**Questions and Answers on a Binder for a Response Regulator Receiver Protein**

The target is a response regulator receiver protein from Cyanophyceae.

Target sequence: MKQILVIDDDAGIRDIIRFSLIALTDWNVLTAASGEEGLTIAYLHQPDAILLDMMMPNMDGAMTFEQLQVNEQTCNIPTILLTAKASPSEQLLKQGIKGWIVKPFKAKLLAAQIRAILHWQ

Starting binder sequence: SEIDEVEEEAKHPTMASLKKLKRMLLELLDEAAGADAGDEALIRRLERKQKRLGPILAEAYDNVMGDPEKHRQAMKGIRIFLKIHEALMALQ

The predicted pose of the binder on its target:
């Protein structure tokens, strides 16, 4: 039913997120290993939501979110940040992120956190 | 049953219980890899078993996040789980 795009350069994190969502939901999960790849997949596949890691080499999460926002084809895709910090900056909140999930997260709770942030059933 | 045992063990995982989960997942992967796409009953049985093992593996993983050795062992099971998923999707 739902399609989630995960953008994170860490293969272990991508694996645990895919596992967590596949094990506990019927959602489809797309993955990207970089901001650049994530932008392409978001444009082509139009996911229902994006989980975006903040700390990536070259194009970090803030840069990736900025590029999602300036493209009319992706600016309305709800984006949740994955972060080690307790909260994102005020600038990112004003730019329209929907929420954030602090790493490390529990596998069995990830889908529920996403549902809560996005008001999904 | 063996699934009920690993479900209880996932609350307080040991290296032994994590290796048991991995073995069960490897056996399921072998069954999925050998399955005939026309054998719908077998495919449904394998899917049900994977659906039972997924939440069990998630609990085990969550309960070892602070232990690097057990965390690495749980991640091996998670990668096998993902391979099972891919194998079952290829039969659809």
């Amino acid at each position: 039913m739902k399609q989630i795009l995960v953008i994170d350069d860490d293969a272990g994190i991508r694996d645990i997120i895919r596992f967590s969502l596949i094990a506990l939901t019927d959602w489809n999960v797309l993955t990207a290993a970089s901001g650049e790849e994530g932008l392409t997949i978001a444009y082509l596949h139009q996911p229902d939501a994006i989980l975006l890691d903040m700390m990536m080499p070259n194009m970090d999460g803030a840069m990736t979110f900025e590029q999602l926002q300036v493209n009319e084809q992706t600016c309305n895709i709800p984006t949740i940040l994955l972060t080690a910090k307790a909260s994102p900056s005020e600038q990112l909140l004003k730019q329209g992120i929907k929420g954030w999930i602090v790493k490390p997260f529990k596998a069995k709770l990830l889908a529920a956190q996403i549902r809560a942030i996005l008001h999904w059933q | 049953s063996e699934i009920d045992e690993v479900e209880e063990e996932a609350k307080h995982p040991t290296m032994a219980s994590l290796k048991k989960l991995k073995r069960m997942l490897l056996e399921l992967l072998d069954e999925a890899a050998g399955a005939d796409a026309g054998d719908e009953a077998l495919i449904r049985r394998l899917e049900r078993k994977q659906k039972r093992l997924g939440p069990i593996l998630a609990e085990a993983y969550d309960n070892v996040m602070g232990d690097p050795e057990k965390h690495r062992q749980a991640m091996k099971g998670i990668r096998i789980f993902l391979k099972i998923h891919e194998a079952l999707m290829a039969l659809q």

Every structure and every outcome below was computed from modelled interfaces; none was measured in an experiment.

1. Does E59Q together with F81L make this binder a better binder? No, a far worse one is predicted, so the template (the best design so far, here the starting one) stays. In the template, F81 on binder helix 4 rests against the target's F19 and A23, while E59 on helix 3 only grazes K108. After the change, L81 still reaches F19 and swaps A23 for I22, Q59 has no lasting contact, and the binder's I78 lets go of I16. Glutamine lacks glutamate's negative charge, which may matter beside a lysine, but the two substitutions came together and their shares can't be separated.

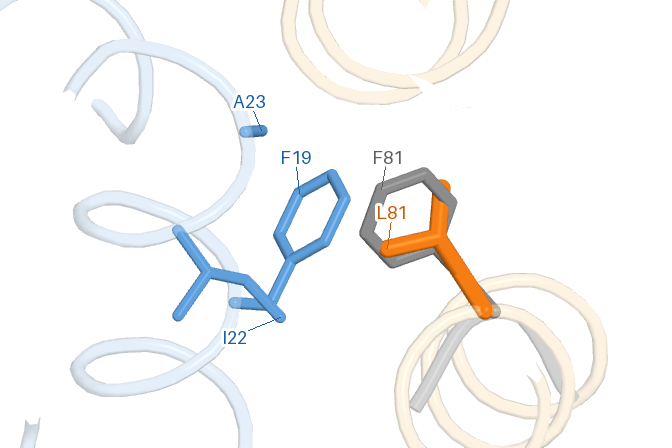
Close-up of F81L near target residues F19, I22 and A23, with the old side chain gray, the new one orange and the target's residues blue. Throughout, dashed lines are the polar contacts of just the one model drawn; only those that persist from model to model count as bonds in the text.

2. Is the G54F and I78G variant predicted to strengthen or weaken binding to the target? Predicted to weaken it, and by a wide margin; the template is kept. G54, on helix 3, makes only slight contact with the target's F19 and A23, and F54 fills that space, meeting F19, A23 and L24. On helix 4, I78 had covered I16 and F19, and G78 covers nothing. Elsewhere P55 loses L24, A58 loses F19, and D62 loses its hydrogen bond to the backbone of K108. Glycine has no side chain to bury, so the hole at 78 probably contributes, though F54 may also have disturbed its neighbors.

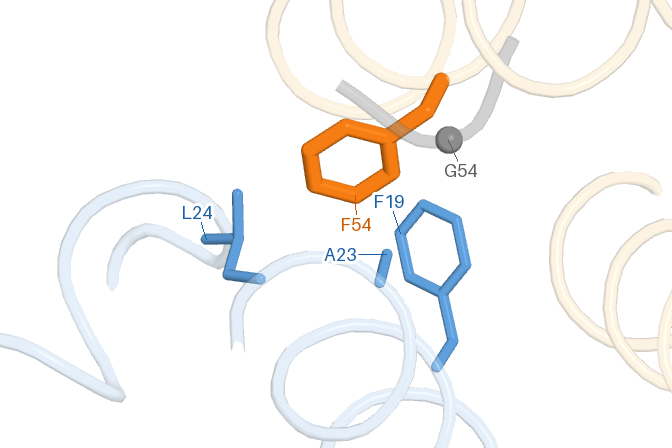
Close-up of G54F near target residues F19, A23 and L24.

3. Does combining G54W, L57F and Y61D weaken binding? Yes, heavily, according to the prediction, and the template remains in place. All three positions lie on helix 3. In the template, L57 sits against the target's F19, Y61 covers I16 and A107, and G54 only brushes F19 and A23. With the three substitutions, the model no longer settles on a dependable placement, so there are no new contacts to interpret. Aspartate is small and charged where tyrosine offered a large aromatic ring to nonpolar neighbors, which may be part of the trouble, but the round can't say which substitution matters most.

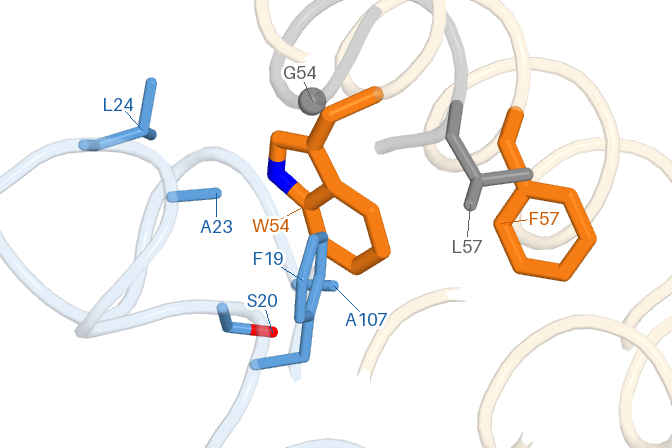
Close-up of G54W and L57F near target residues F19, S20, A23, L24 and A107.

4. I would like to ask, if you don't mind, whether V6I, A58V and Y61H are bad news for the binding of the binder. Yes, they are predicted to be bad news: binding comes out plainly worse, and the template is unchanged. Residue 6, on helix 1, has no lasting target contact before or after. On helix 3, V58 reaches further than A58 did, adding L24, A107 and K108 to F19. H61 keeps I16 but gives up the A107 contact that Y61 had. F81 gains I22, while I78 loses I16. Histidine is smaller and more polar than tyrosine, so the loss at 61 may outweigh the gain at 58, though the round doesn't isolate either.

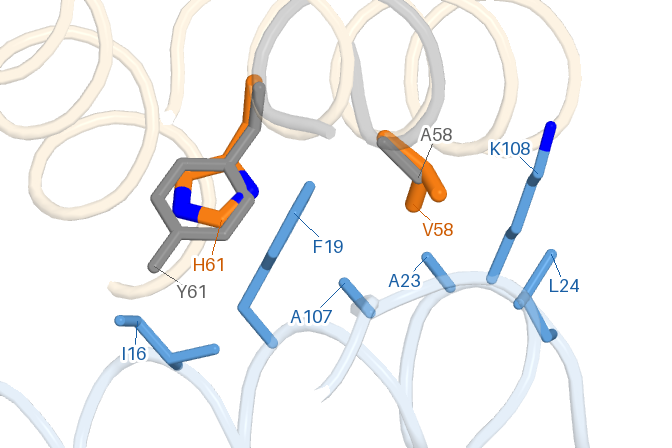
Close-up of A58V and Y61H near target residues I16, F19, A23, L24, A107 and K108.

5. Compare the R79E, F81L and L82F variant with the template: which binds the target more tightly? The variant, by prediction; it ranks better and becomes the new template. All three positions are on helix 4. R79 had a salt bridge with the target's D15, and E79 has no steady contact. L81 keeps F19 but not A23. F82 holds the D15, R18 and F19 contacts of L82 and adds I22. E59 now forms a salt bridge with K108, while E86 loses its own with R18, M65 loses P104 and I78 loses I16. The larger aromatic side chain at 82 may help by covering more of the target, but the contacts alone don't show why the whole exchange pays off.

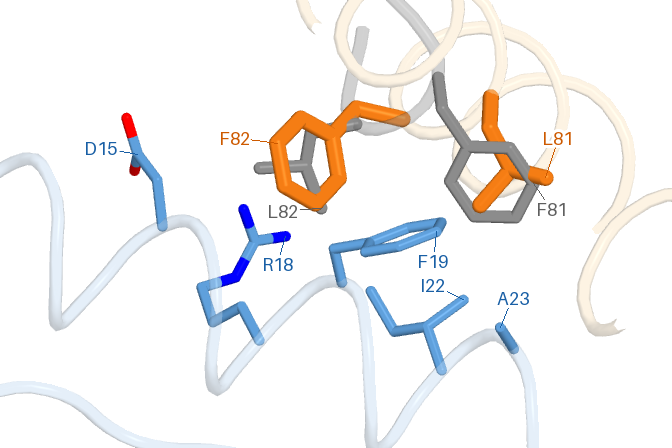
Close-up of L82F and F81L near target residues D15, R18, F19, I22 and A23.

6. Does the pair A58I and E59S undermine what the template already does well against the target? Yes, the prediction is that it undermines it badly, and the template stands. On helix 3, A58 lies against the target's F19, A107 and K108, and E59 holds a salt bridge with K108. Once both are replaced, no trustworthy arrangement emerges, so the new contacts can't be read. Serine is uncharged and can't replace that salt bridge, a likely cost, but the bulkier isoleucine could be equally responsible.

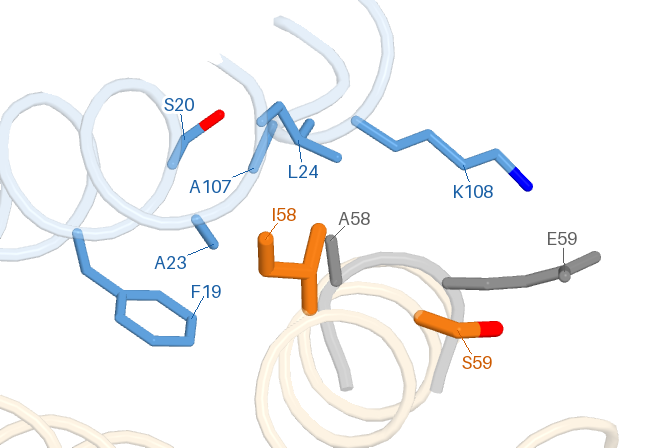
Close-up of A58I and E59S near target residues F19, S20, A23, L24, A107 and K108.

7. Does D62E with I78F make this binder a better binder? No, the prediction is a far worse one, and the template carries on. D62, on helix 3, touches the target's K106 and A107, and its side chain hydrogen-bonds to the backbone of A107 and K108. I78, on helix 4, rests on F19. The changed design has no reliable predicted placement. Glutamate keeps the charge of aspartate but is longer, and that extra length may not suit so specific a set of contacts; I78F changed too, so this remains a guess.

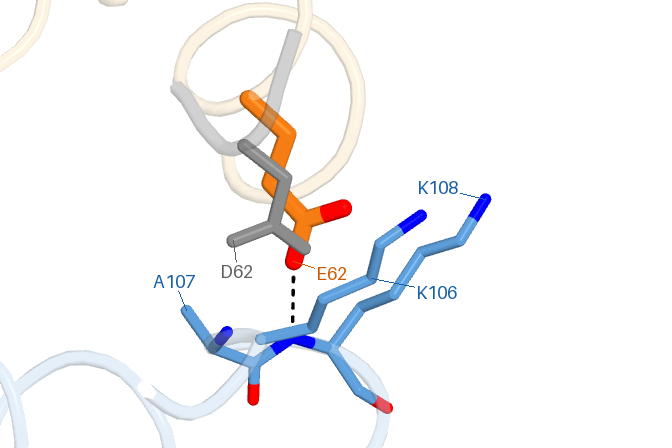
Close-up of D62E near target residues K106, A107 and K108.

8. Is the I78F and F82Q variant predicted to strengthen or weaken binding to the target? Predicted to weaken it, so the template is retained. Both positions are on helix 4. F78 touches the target's I16 as well as F19, a wider reach than I78 had. Q82 keeps only F19, where F82 also met D15, R18 and I22. L81 picks up A23, M75 trades I16 for F19, and both L57 and A58 lose F19. Glutamine is polar and lacks an aromatic ring, which probably makes it a poorer cover for this patch.

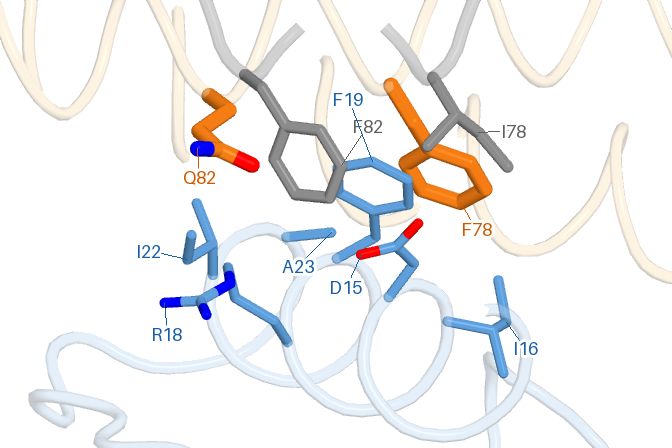
Close-up of F82Q and I78F near target residues D15, I16, R18, F19, I22 and A23.

9. Does the set L57W, A58M and M65E weaken binding? Yes, by a large predicted margin, and the template stays put. On helix 3, W57 covers the target's I16 as well as the F19 that L57 held. M58 keeps F19 and A107, gains S20 and L24, and loses K108. In the loop after that helix, M65 barely meets P104 and F105, and E65 barely meets K106. I78 gains D15, while P55 loses L24. The contact list is, if anything, longer, so it doesn't explain the drop; crowding from two larger side chains is one possibility.

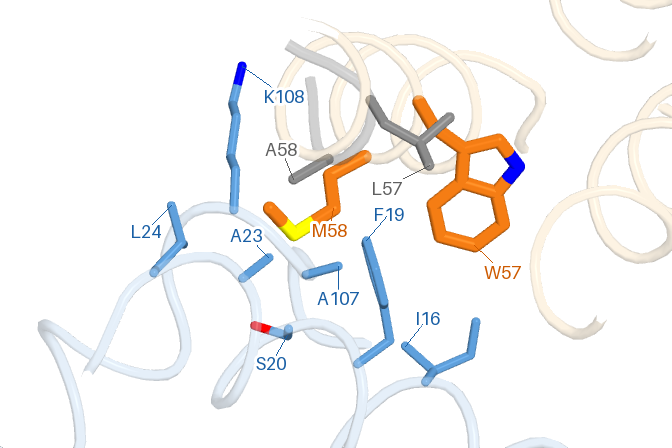
Close-up of A58M and L57W near target residues I16, F19, S20, A23, L24, A107 and K108.

10. I would like to ask, if you don't mind, whether A58G, L81N and F82L are bad news for the binding of the binder. Yes, bad news is what the model predicts: binding is worse, and the template holds. On helix 3, G58 only skims the target's F19 and A107, where A58 had firm contact with both and with K108. On helix 4, N81 stays on F19, and L82 loses I22 while keeping D15, R18 and F19. E86 regains its salt bridge with R18 and M65 regains P104, but E79 now sits near D15, a like charge, Y61 loses A107 and M75 loses I16. Less nonpolar cover is the likely theme, shared among the three substitutions.

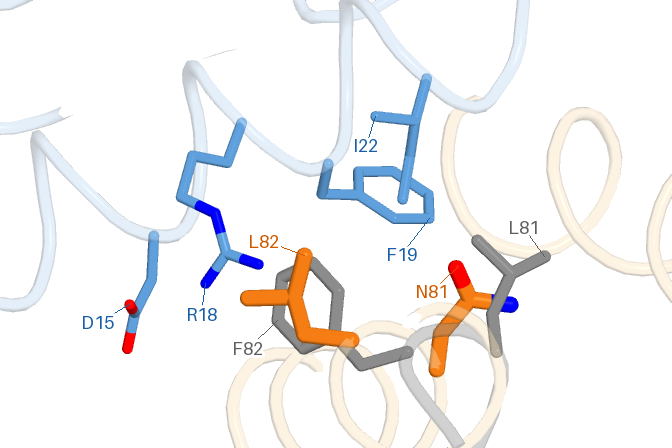
Close-up of F82L and L81N near target residues D15, R18, F19 and I22.

11. Compare the Q50F and A58V variant with the template: which binds the target more tightly? The variant is predicted to, and it takes over as the template. Both positions are on helix 3. F50 just touches the target's I22, much as Q50 did. V58 keeps the F19, A107 and K108 contacts of A58 and adds L24. Around them, K51 forms a salt bridge with D26, Y61 reaches F19 and D62 reaches K108. Valine is slightly larger than alanine and still nonpolar, which may suit this mostly nonpolar spot, though F50 could share the credit.

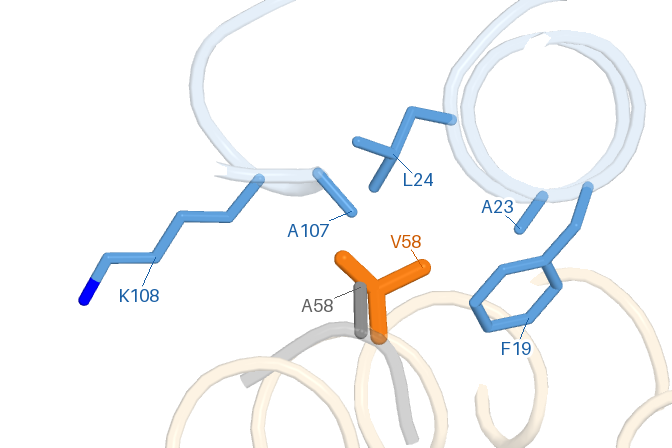
Close-up of A58V near target residues F19, A23, L24, A107 and K108.

12. Does the pair L81F and H85F undermine what the template already does well against the target? No, it is predicted to build on it: the variant ranks better and becomes the template. Both positions are on helix 4. F81 meets the target's F19, I22 and A23, where L81 met F19 alone. F85 stays on I22, as H85 did, and the binder's F50 now settles on I22 too. The K51 salt bridge with D26 and the Y61 contact with F19 disappear. Two more aromatic rings beside nonpolar residues plausibly outweigh those losses, but the pair can't be split.

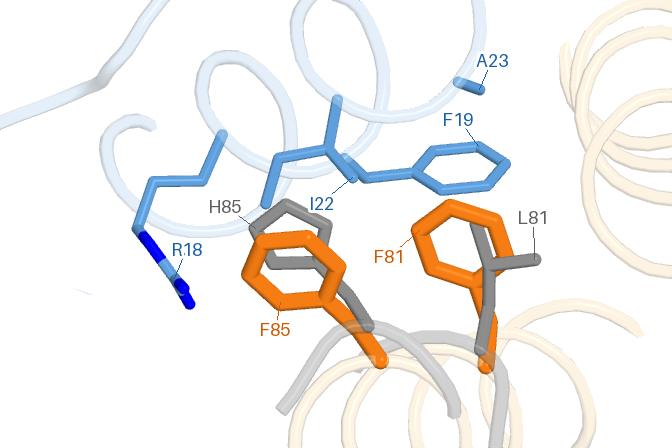
Close-up of L81F and H85F near target residues R18, F19, I22 and A23.

13. Does V58L with F82K make this binder a better binder? No, a far worse one is predicted, and the template persists. On helix 3, L58 keeps every contact of V58 (the target's F19, L24, A107 and K108) and adds S20 and A23. On helix 4, K82 merely grazes D15, where F82 had covered D15, R18, F19 and I22. F81 also loses I22. A charged lysine is a poor stand-in for a nonpolar ring, and it may be unwelcome near the positive R18, so position 82 is the likelier source of the loss.

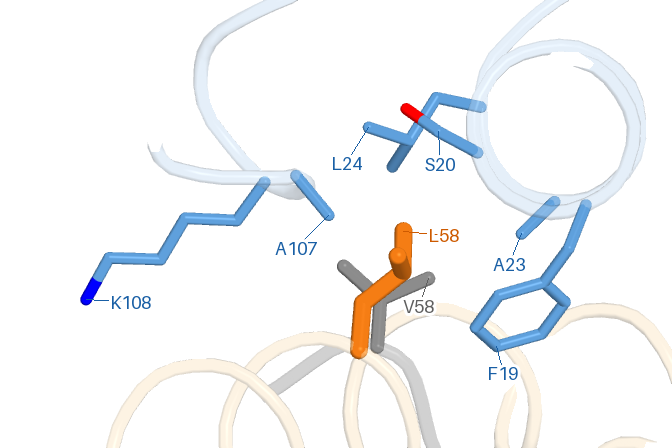
Close-up of V58L near target residues F19, S20, A23, L24, A107 and K108.

14. Is the P55F and F82I variant predicted to strengthen or weaken binding to the target? Neither; predicted binding stays about the same, and the template is not replaced. On helix 3, F55 rests on the target's L24 just as P55 did. On helix 4, I82 keeps D15 and R18 but drops F19 and I22. Meanwhile M65 gains P104 and F105, and M75 gains G12. Isoleucine is still nonpolar, which may be enough at 82, and the contacts gained elsewhere may offset those lost.

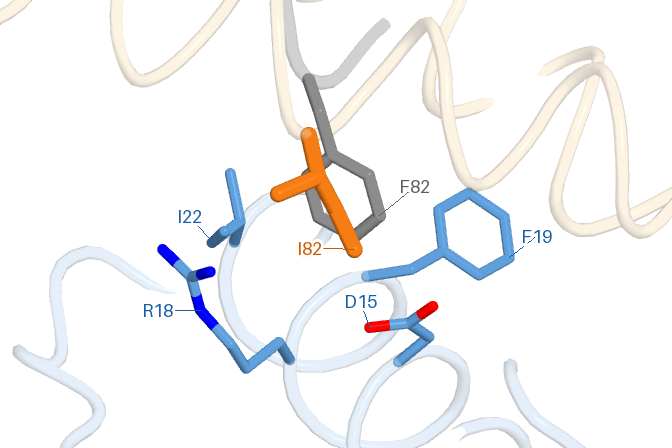
Close-up of F82I near target residues D15, R18, F19 and I22.

15. Does G54L with F85W weaken binding? Yes, the prediction says it does, and by a lot; the template survives. On helix 3, L54 gains firm contact with the target's A23, where G54 had only brushed F19 and A23. On helix 4, W85 remains on I22, as F85 was. The damage shows around them: F50 loses I22, and both P55 and V58 lose L24, while M65 gains F105. Both newcomers are larger than what they replace, so they may be pushing neighbors out of place.

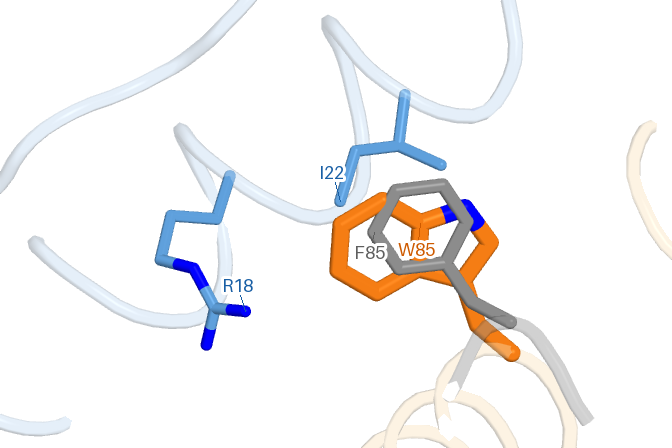
Close-up of F85W near target residues R18 and I22.

16. I would like to ask, if you don't mind, whether F81R and F85E are bad news for the binding of the binder. Yes, they are predicted to be very bad news, and the template is kept. On helix 4, R81 holds on to the target's F19 but loses I22 and A23. E85 exchanges the I22 contact of F85 for a salt bridge with R18. F50 and F82 also lose I22, and V58 loses L24. Charged side chains are costly to bury against nonpolar residues, and the new salt bridge evidently doesn't compensate in the model.

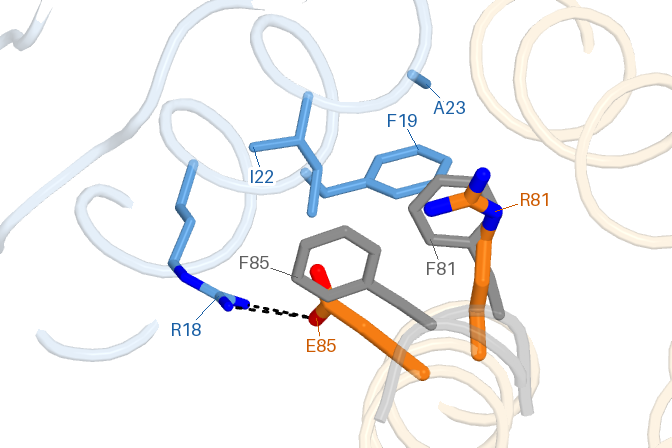
Close-up of F81R and F85E near target residues R18, F19, I22 and A23.

17. Compare the F82W and F85N variant with the template: which binds the target more tightly? The template, by a wide predicted margin, so it stays. Both positions are on helix 4. W82 keeps the target's R18, F19 and I22 and loses D15. N85 only grazes I22, which F85 had covered, and F50 loses I22 as well. Asparagine is small and polar, a weak partner for isoleucine, which may account for part of the drop; the larger tryptophan may add to it.

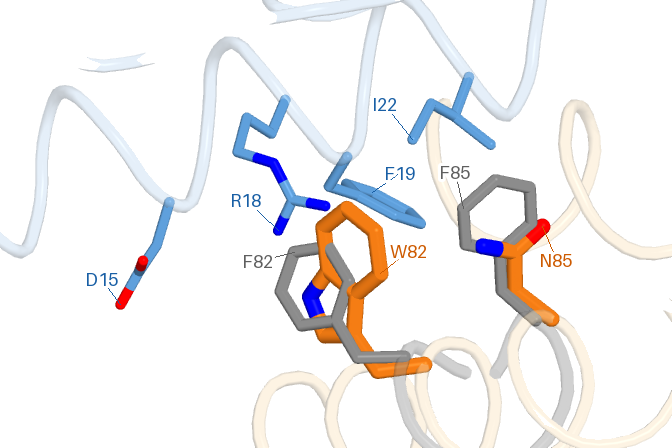
Close-up of F82W and F85N near target residues D15, R18, F19 and I22.

18. Does the set V58E, E59N and F85W undermine what the template already does well against the target? Yes, severely, by prediction, and the template is untouched. On helix 3, V58 covers the target's F19, L24, A107 and K108, and E59 bridges to K108; on helix 4, F85 covers I22. With all three replaced, the model can't place the binder convincingly. E58 puts a charge among mostly nonpolar residues, and N59 gives up the charge that paired with K108, so either could plausibly hurt.

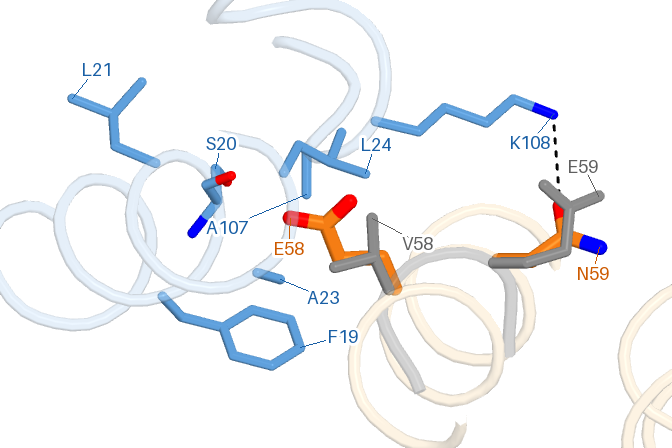
Close-up of V58E and E59N near target residues F19, S20, L21, A23, L24, A107 and K108.

Which design ends up best? The one from round 12, which is predicted to bind far better than the starting design.

Final binder sequence: SEIDEVEEEAKHPTMASLKKLKRMLLELLDEAAGADAGDEALIRRLERKFKRLGPILVEAYDNVMGDPEKHRQAMKGIEIFFKIFEALMALQ

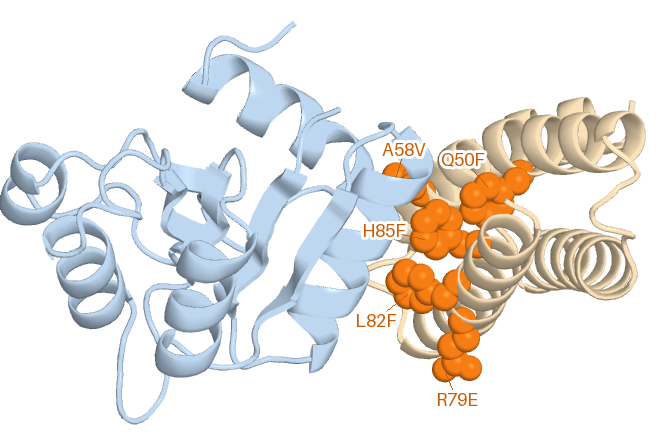
The whole final complex, with the target pale blue, the binder pale orange, and the side chains that differ from the start shown as orange spheres.

What does this target want from a binder? The predictions favor a nonpolar, largely aromatic face on helix 4, set against the target's F19, I22 and A23. F81, F82 and F85 provide it in the final design. Position 82 seems to accept isoleucine, but the variants with glutamine, lysine or tryptophan there all fare worse. At 85, tryptophan, glutamate and asparagine each appear in much weaker designs, and each time the model yields contacts, F50 has lost I22 too.

What should helix 3 offer? A modest nonpolar side chain at 58, with valine the best supported, though it also appears in one losing combination. Glycine, isoleucine, leucine, methionine and glutamate all occur in weaker designs. L57 and Y61 are best left as they are, since every variant that changed them ranks lower. Near the target's K108, the predictions favor a negative charge at 59, and D62 is worth keeping for its contacts with K106, A107 and K108.

What is best avoided? Charged or polar side chains facing the nonpolar patch, and extra bulk at G54, where phenylalanine, tryptophan and leucine all came with large losses. Most substitutions were tried in company, so these are leanings rather than rules, and more contacts did not always mean a better prediction.